This patch of the target asks a binder to do two things at once. Exposed leucines, valines and a phenylalanine call for greasy side chains that shed water, while arginines scattered among them call for negative charge. A residue suited to one neighbor may sit badly beside the next. The target is a DUF1439 domain-containing protein from Burkholderiales, and the binder is a small helical protein of 77 residues. Every structure and outcome below was computed, not measured, so real experiments could tell a different story.

Target sequence: MRFSPELTIDLSQEEIQAQLAPRFPAQKCLLQALCFELRDPQVRLDEGADRIGFSAQFVATLGKRRMPGVVTFTGKPRYVQDAGSFYLDDVQVSEFQMTGNAPDFDEVVRVRGPKVMEALLRNVPLYTLRGNSTHGQLAKLALRSVQVVDGRLRITFLNPLGWFG

Starting binder sequence: DEIKEEIKELLRRLKSVKSDKDLAKDLIPLVADMLEALNQVEEMEKNGGDEEEIRSKKEFLRELIPFLEDMVKVMES

A model of the two together, with the target as the first chain:
């Protein structure tokens, strides 16, 4: 009897939502003067989708200025094994609104904000496996890749029972 | 190096604006942080750091530049 060298698990939108929700709100400072906090992410996987989508609230902080907003975006997930982290590639922002800026700058924010947000979202992990337990270390080593297939998140693991004839 | 010169020019322009001084005061530390982040990326390059991390950080800094240029243009007008 032969086994595949790799094992896959497909996660639904609801299962992904359940894994992400406890990790938020989450804050990351990309520069000393510039921090972002994301909260209340809502995961979206339409039937047949090949990208994972999110809608979330955020607060951008520039020094003492707090600029709340909302963002909707999609991307292709990528697993980085060394860090045990999931990132998004090819981020595309479809909705973006930010308040708390001076009125003369609203047009700059509207025109440039989505592109800055896409670059920001590419630079932060959306999920990191907890790696300081025995199970966390084994998961980081066994997990090989992630992709979206037909509206579900497919995670591929090393299958130790597989062998070749 | 091209990114560094662009960031330095933004810093010079921000220090010269005569209007919106409260916003300029908040943006100056951001631009200074961008220079420091670029120095850190250059150090990662010298030490053989992760190429994807280096590329991603450079791209983030490069996307901030047109945003800040447009902000500064509003302040200068």
């Amino acid at each position: 009897m032969r086994f595949s060298p790799e094992l896959t698990i497909d996660l639904s939108q609801e299962e992904i939502q359940a894994q992400l929700a406890p990790r938020f709100p989450a804050q990351k400072c990309l520069l000393q003067a510039l921090c972002f906090e994301l909260r209340d992410p809502q995961v979206r996987l339409d039937e047949g989708a090949d990208r994972i989508g999110f809608s979330a609230q955020f607060v951008a902080t520039l020094g003492k200025r707090r600029m709340p907003g909302v963002v909707t975006f999609t991307g292709k997930p990528r697993y980085v094994q060394d860090a045990g982290s999931f990132y998004l590639d090819d981020v595309q922002v479809s909705e973006f609104q930010m308040t708390g800026n001076a009125p003369d700058f609203d047009e700059v924010v509207r025109v440039r904000g989505p592109k800055v947000m896409e670059a920001l979202l590419r630079n932060v992990p959306l999920y990191t496996l907890r790696g300081n337990s025995t199970h966390g270390q084994l998961a980081k080593l066994a997990l090989r890749s992630v992709q979206v297939v037909d509206g579900r998140l497919r995670i591929t693991f090393l299958n130790p029972l597989g062998w070749f004839g | 190096d091209e990114i560094k010169e662009e960031i330095k020019e933004l810093l010079r322009r921000l220090k010269s604006v005569k209007s919106d001084k409260d916003l300029a005061k908040d943006l100056i530390p951001l631009v200074a942080d961008m220079l420091e982040a670029l120095n850190q990326v250059e150090e990662m390059e010298k030490n053989g750091g992760d190429e994807e991390e280096i590329r991603s950080k450079k791209e983030f800094l490069r996307e901030l530049i047109p945003f800040l240029e447009d902000m500064v243009k509003v302040m200068e007008s």

The binder meets the target mainly through its second and third helices. Each variant was compared with the baseline, meaning the best design so far; the starting binder was the first baseline.

## Met71 to Trp

Met71, on the binder's third helix, lay against target Phe105 and Val108. This substitution kept the position nonpolar but made it much larger and aromatic. It brought a large predicted loss, so the baseline stayed as it was. Trp71 did reach more of the target, adding Leu62 and Val109, but binder residues Val74 and Met75 lost their contacts with Asp104 and Phe105. The bulky ring may have displaced its neighbors.

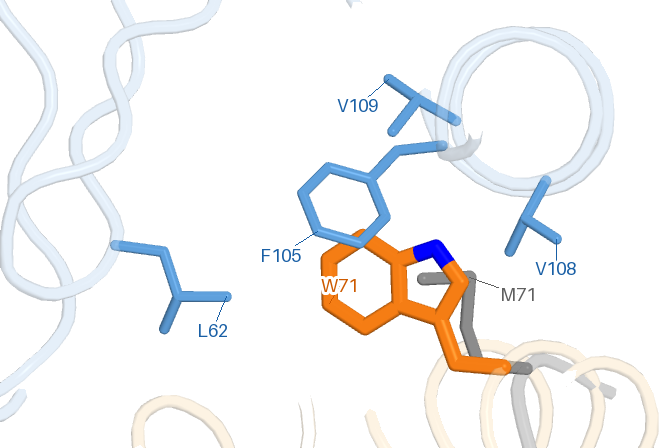
Met71 (gray) to Trp (orange), with target residues Leu62, Phe105, Val108 and Val109 in blue. These views use one predicted model apiece and draw its polar contacts as dashes; a bond that most other predictions lack is treated as absent in the text.

## Leu61 to Phe

Leu61 sits on the third helix but had no lasting contact with the target, so Phe tested a position outside the direct interface. The substitution is predicted to be very harmful, and it was dropped. Phe61 made no lasting target contact either. The changes came elsewhere: binder Asp26 lost its salt bridge to target Arg65, and Asp33 lost a hydrogen bond to the backbone of Gln32. The larger ring perhaps disturbed the binder's own packing.

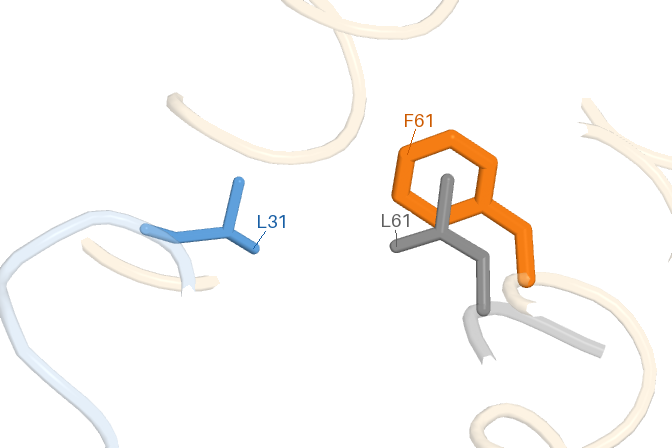
Leu61 to Phe on the binder, shown with target Leu31.

## Asp70 to Phe

Asp70, on the third helix, touched target Val108 and formed a salt bridge with Arg112. Phe offered an aromatic ring in place of the charge. This variant is expected to reduce affinity greatly, and the baseline was kept. The model found no trustworthy placement for the variant, so there are no new contacts to read. Losing the negative charge opposite Arg112 is a likely contributor.

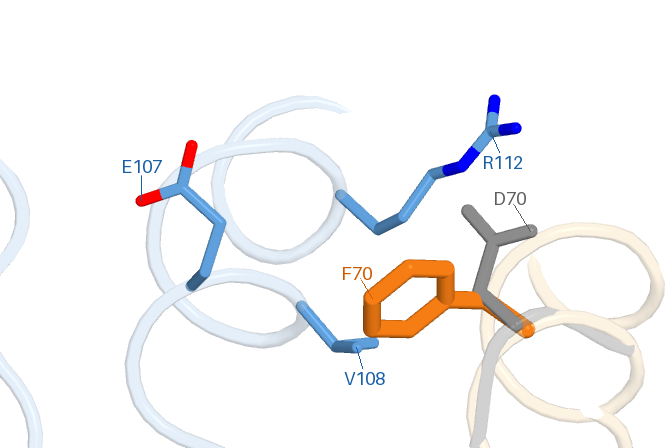
Asp70 to Phe, with the variant laid onto the earlier design's pose, near target Glu107, Val108 and Arg112.

## Ser56 to Gly

Ser56, on the third helix, hydrogen-bonded to target Asn123 through both its backbone and its side chain. Gly removed the side chain altogether. The result was a plain predicted gain, and Gly56 entered the baseline. At first sight this is odd, since Gly56 made only slight contact with Asn123 in this model. Elsewhere, binder Leu30 gained contact with Leu31, and Glu63 with Lys115. The contacts don't fully explain the gain, though a smaller residue may simply fit better here.

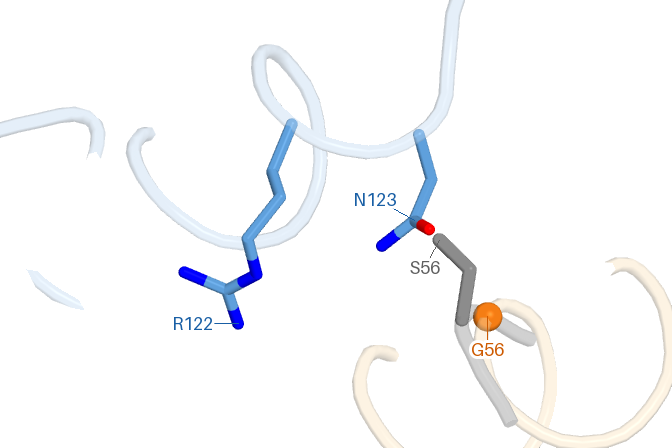
Ser56 to Gly, beside target Arg122 and Asn123.

## Asp33 to Thr

Asp33, on the second helix, lay against target Leu31 and Gln32, and its side chain hydrogen-bonded to the backbone of Gln32 and Ala33. Thr is shorter and uncharged, though still polar. It is predicted to diminish binding strongly, and the baseline did not change. Thr33 kept only the contact with Leu31. Nearby, binder Asp26 lost Leu62 and Leu30 lost Leu34. The shorter side chain probably could not replace the hydrogen bonds Asp33 had made.

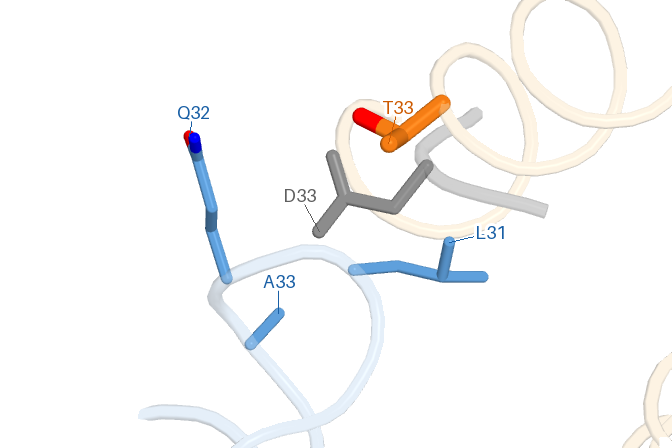
Asp33 to Thr, with target Leu31, Gln32 and Ala33.

## Asp70 to Tyr

This variant returned to Asp70 and its salt bridge with target Arg112, this time with a ring that carries a hydroxyl group. A plain predicted loss followed, less severe than with Phe, and Asp70 was retained. Tyr70 lay against Glu107 and Val108, but the salt bridge was gone. Both aromatic substitutions fit the idea that Arg112 favors a negative partner.

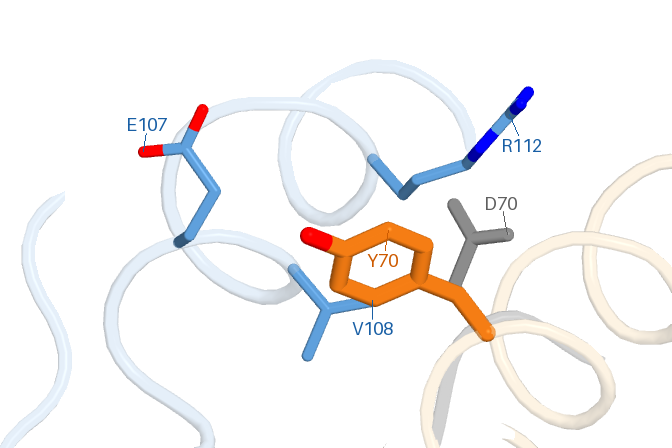
Asp70 to Tyr, alongside target Glu107, Val108 and Arg112.

## Asp22 to Leu, Glu59 to Gln and Phe67 to Asn

Three substitutions came together. Asp22's backbone hydrogen-bonded to target Arg65. Glu59 had a salt bridge with Arg122 and a hydrogen bond to Asn123. Phe67 was set among Val108, Val109, Arg112 and Val116. The combination is expected to reduce affinity greatly, and none of it was carried forward. The model gave no dependable placement. Lost charge at 59 and lost greasy surface at 67 could both matter, but this variant cannot separate them.

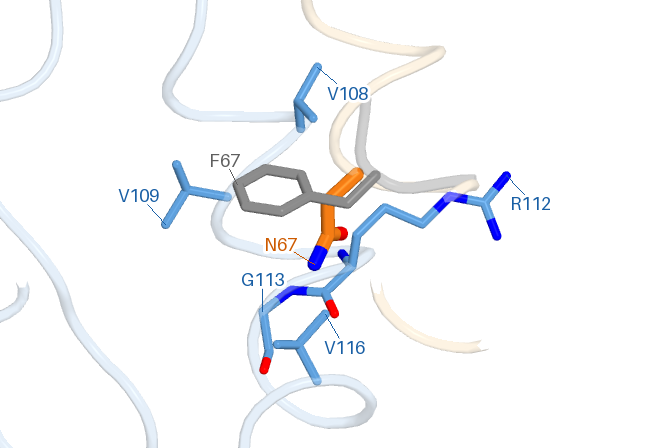
Phe67 to Asn, with the variant laid onto the earlier design's pose, near target Val108, Val109, Arg112, Gly113 and Val116.

## Asp26 to Val

Asp26, on the second helix, touched target Leu62 and Arg65 and formed a salt bridge with that arginine. Val is nonpolar, which might appeal to Leu62. The substitution is nonetheless predicted to be very harmful, so Asp26 stayed. Val26 met Gly63 instead, and binder Leu30 shifted from Leu34 and Leu62 to Ala33. The missing charge opposite Arg65 is the simplest explanation.

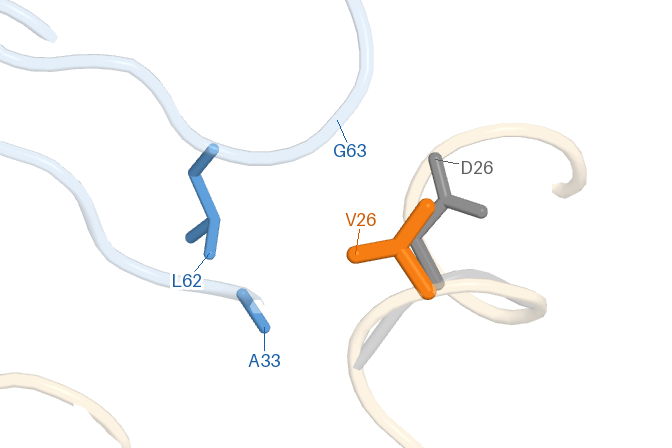
Asp26 to Val, with the old binder laid onto the new pose, near target Ala33, Leu62 and Gly63.

## Asp26 to Ile

Ile tested the same position, and the same salt bridge to target Arg65, with a larger nonpolar side chain. Again there was a large predicted loss, and the baseline stood. Ile26 touched Gly63, and binder Leu30 lost Leu34 and Leu62. Binder Asp20 picked up a salt bridge with Arg65, but that evidently did not make up for the rest. Extra greasy bulk seems a poor substitute for charge here.

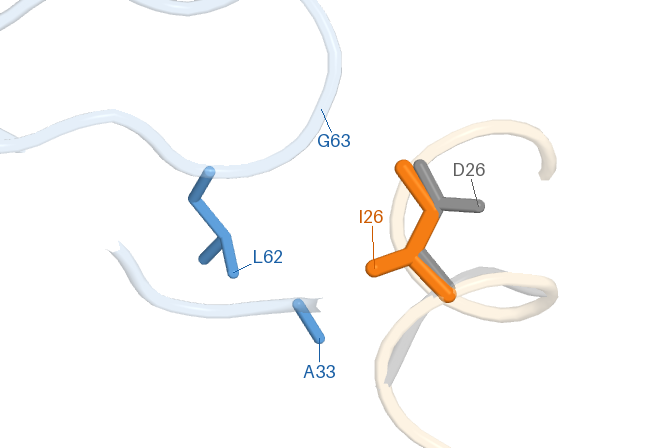
Asp26 to Ile, with the old binder laid onto the new pose, near target Ala33, Leu62 and Gly63.

## Glu63 to Ala

Glu63, on the third helix, lay against target Lys115, Val116 and Ala119. Ala is small and uncharged. The substitution is predicted to be helpful, a plain improvement, and Ala63 joined the baseline. It kept only the contact with Val116, while the backbone of binder Lys57 gained a hydrogen bond to Asn123. A small nonpolar residue may suit Val116 and Ala119 better than a charged one.

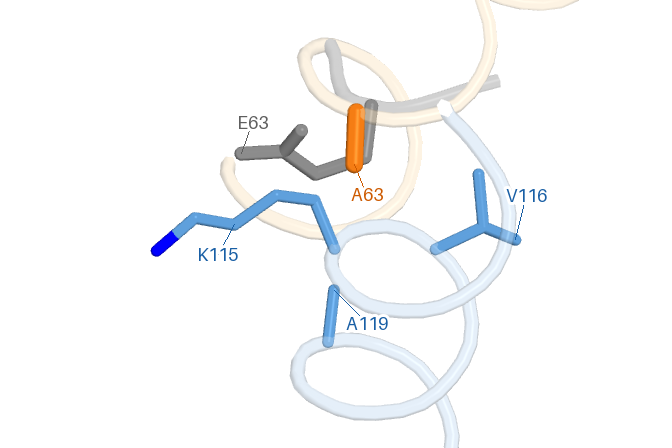
Glu63 to Ala, with target Lys115, Val116 and Ala119.

## Phe60, Leu64 and Met71 to Ile

All three residues lie on the third helix. Phe60 covered target Leu30, Leu31, Ala119 and Leu120; Leu64 touched Val116; Met71 touched Phe105 and Val108. Changing all of them to Ile is predicted to diminish binding strongly, and the baseline was left alone. Ile60 lost Leu31 and Leu120, and Ile64 moved from Val116 to Leu30 and Leu34. All three positions stayed nonpolar, so side-chain size and shape probably matter too, though no single substitution can be blamed.

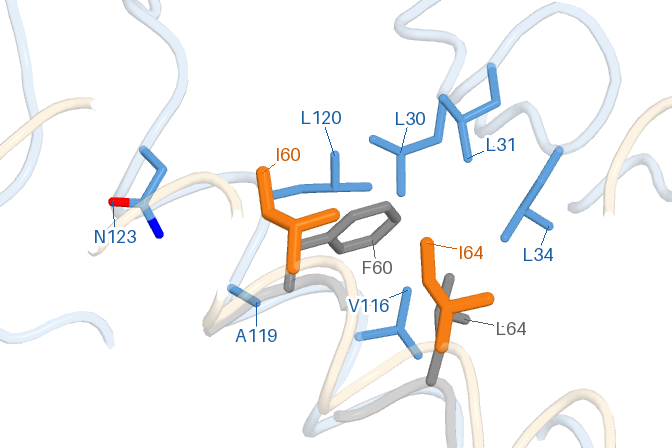
Phe60 to Ile and Leu64 to Ile, among target Leu30, Leu31, Leu34, Val116, Ala119, Leu120 and Asn123.

## Asp33 to Ala

Here Asp33, with its hydrogen bonds to the backbone of target Gln32 and Ala33, was cut back to a small nonpolar side chain. The variant showed a plain predicted loss and was set aside. Ala33 still touched Leu31 but could not make those hydrogen bonds, a likely part of the cost. Contacts around Arg65 and Leu62 were also rearranged.

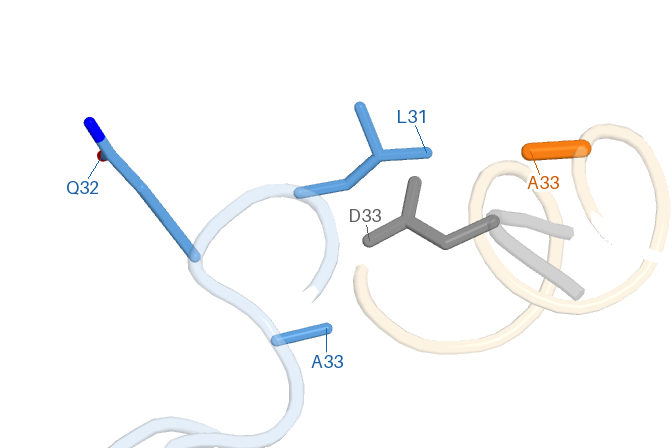
Asp33 to Ala, with target Leu31, Gln32 and Ala33.

## Asp33 to Ala, Leu38 to Phe and Pro66 to Glu

The Asp33 substitution appeared again with two companions. Leu38 had no lasting target contact, while Pro66 lay against target Arg112. Together the three are predicted to be harmless, with no clear change, and the baseline was not replaced. Glu66 formed a salt bridge with Arg112, as opposite charges would allow. That may have offset the loss at position 33, but Leu38 to Phe changed as well, so the credit is uncertain.

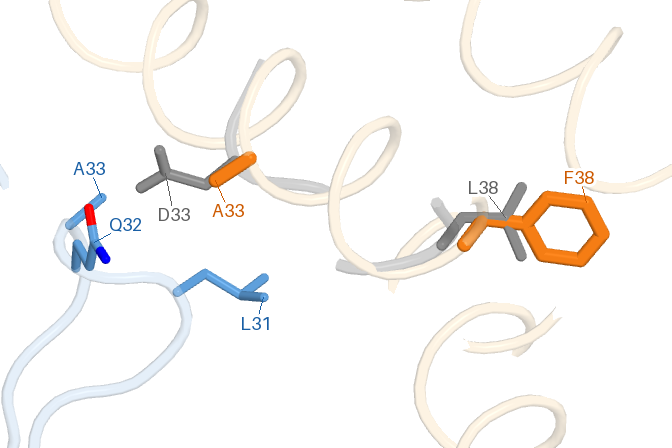
Asp33 to Ala and Leu38 to Phe, with target Leu31, Gln32 and Ala33.

## Phe67 to Asp

Phe67 sat against target Val108, Val109, Arg112 and Val116. Asp might attract the arginine, but it gives up the ring. This single substitution brought a large predicted loss, and Phe67 was kept. No reliable placement emerged for the variant. A small charged residue is probably a poor match for three valines, whatever it offers Arg112.

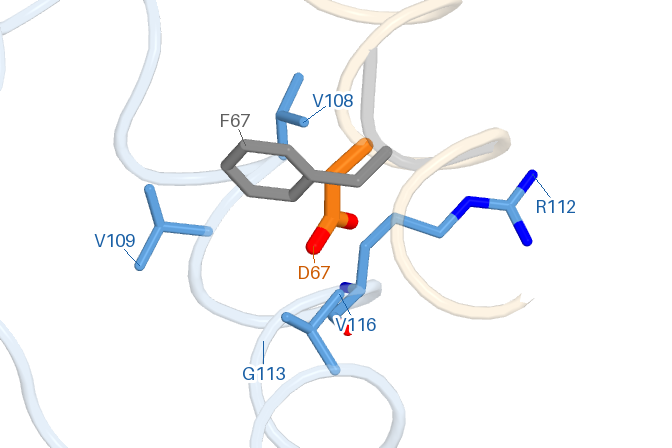
Phe67 to Asp, with the variant laid onto the earlier design's pose, near target Val108, Val109, Arg112, Gly113 and Val116.

## Asp26 to Gln

Gln is polar like Asp26 but carries no charge, so it tested whether polarity alone could serve beside target Arg65. It is expected to reduce affinity greatly, and the baseline held. Gln26 touched Gly63 and made no salt bridge; binder Leu30 also lost Leu62. Together with Val and Ile, this points to the negative charge as the feature that matters.

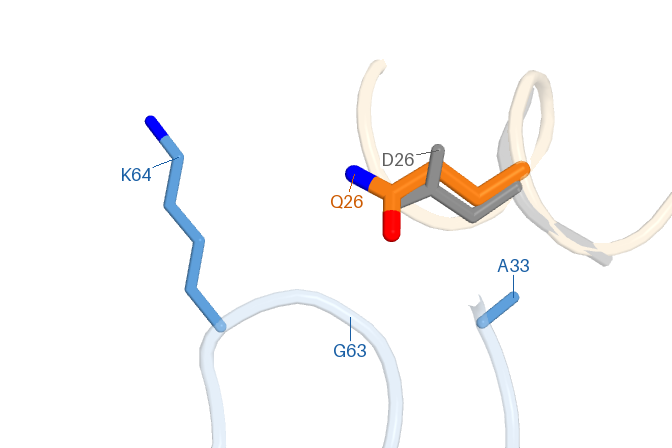
Asp26 to Gln, with the old binder laid onto the new pose, near target Ala33, Gly63 and Lys64.

## Gly56 to Asp

Gly56, part of the baseline by now, hydrogen-bonded to target Asn123 through its backbone. Asp added a charged side chain. The substitution is predicted to be very harmful, so Gly56 stayed. Asp56 made only passing contact with Asn123, and the backbone hydrogen bond was lost. With Gly favored over Ser, and Asp faring badly, this spot may have little room for a side chain.

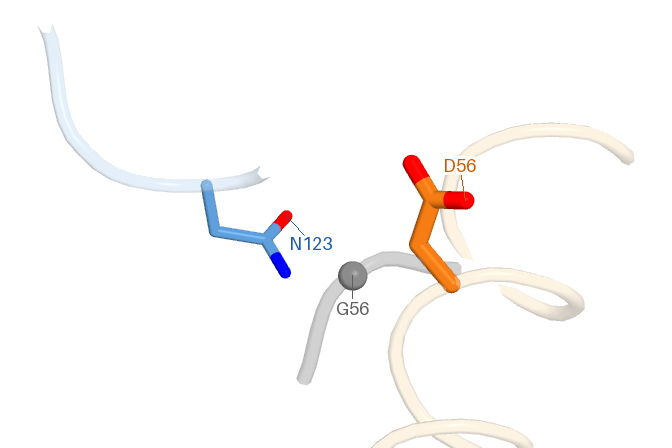
Gly56 to Asp, beside target Asn123.

## Ala37 to Pro, Phe60 to Tyr and Phe67 to Ser

Ala37, on the second helix, grazed target Leu31. Phe60 covered Leu30, Leu31, Ala119 and Leu120, and Phe67 sat among the valines and Arg112. The trio is predicted to diminish binding strongly, and it was rejected. The model offered no believable placement. Pro can disrupt a helix, and Ser gives up most of Phe67's greasy surface, but the separate contributions are unknown.

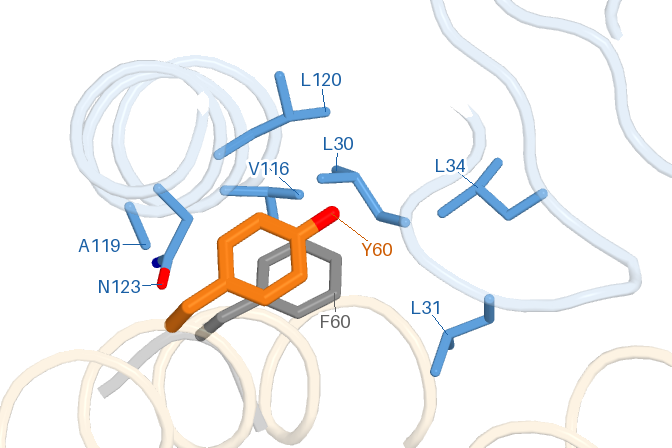
Phe60 to Tyr, with the variant laid onto the earlier design's pose, near target Leu30, Leu31, Leu34, Val116, Ala119, Leu120 and Asn123.

## Ala37 to Leu, Glu52 to Trp and Pro66 to Asp

Ala37 barely reached target Leu31. Glu52, on the third helix, had a salt bridge with Arg78 but also sat near the like-charged Asp89. Pro66 lay against Arg112. This trio is predicted to boost binding, a plain gain, and all three substitutions entered the baseline. Leu37 now rested firmly on Leu31. Trp52 touched Arg78, Tyr87, Asp89 and Arg122, with a side-chain hydrogen bond to Asp89. Asp66 stayed against Arg112. Trp52's broad contact and the removal of like charge beside Asp89 are plausible reasons, but the three were never separated.

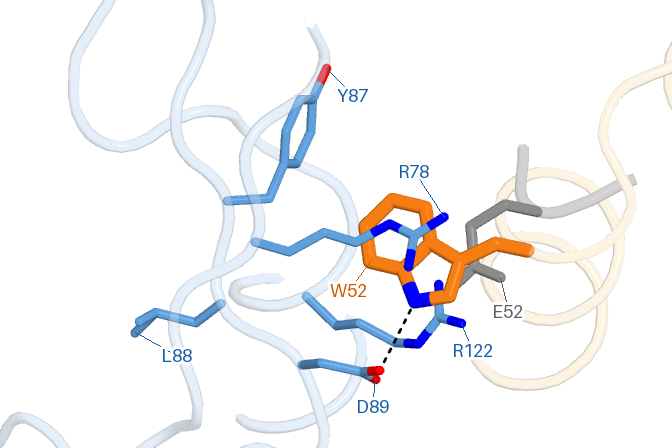
Glu52 to Trp, among target Arg78, Tyr87, Leu88, Asp89 and Arg122.

## The design that came out ahead

The best design overall is the last baseline, which carries Leu37, Trp52, Gly56, Ala63 and Asp66. It showed a large predicted gain over the starting binder.

Final binder sequence: DEIKEEIKELLRRLKSVKSDKDLAKDLIPLVADMLELLNQVEEMEKNGGDEWEIRGKKEFLRALIDFLEDMVKVMES

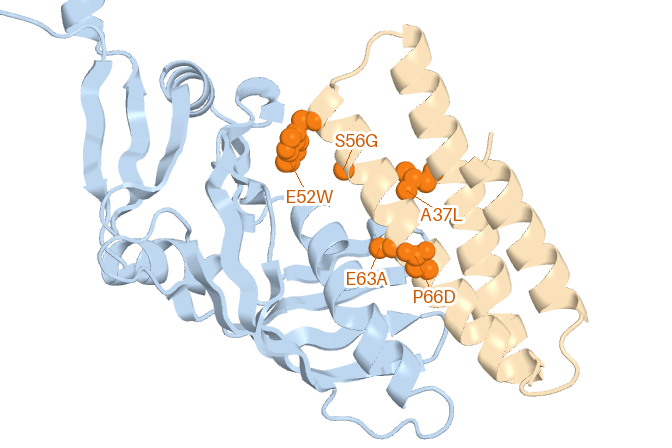
The whole final complex, with the target in pale blue, the binder in pale orange and the side chains that differ from the start as orange spheres.

## What this target wants from a binder

The predictions favor a greasy core on the third helix flanked by well-placed negative charges. Position 67 calls for a large aromatic side chain against Val108, Val109 and Val116: Asp alone was very costly, and Asn and Ser appeared only in groups that fared badly. Phe60, Leu64 and Met71 also look worth keeping. Trp at 71 was harmful by itself, while the evidence against Ile at these three positions comes from one combined variant.

Asp26 and Asp70 appear to need their negative charge, facing Arg65 and Arg112 respectively; every replacement tried lost the salt bridge or any dependable placement. Asp33 is favored for its hydrogen bonds to the target's backbone, although one combination with Ala there broke even. At 66, an acid near Arg112 is promising but was never tested alone.

Position 56 favors no side chain at all, and 63 a small nonpolar one. Trp52 and Leu37 are attractive, with their credit still shared. What the predictions advise against is trading the key acids for greasy or merely polar residues, putting charge in the valine pocket, and adding bulk at 61, where even a residue without lasting target contact proved sensitive.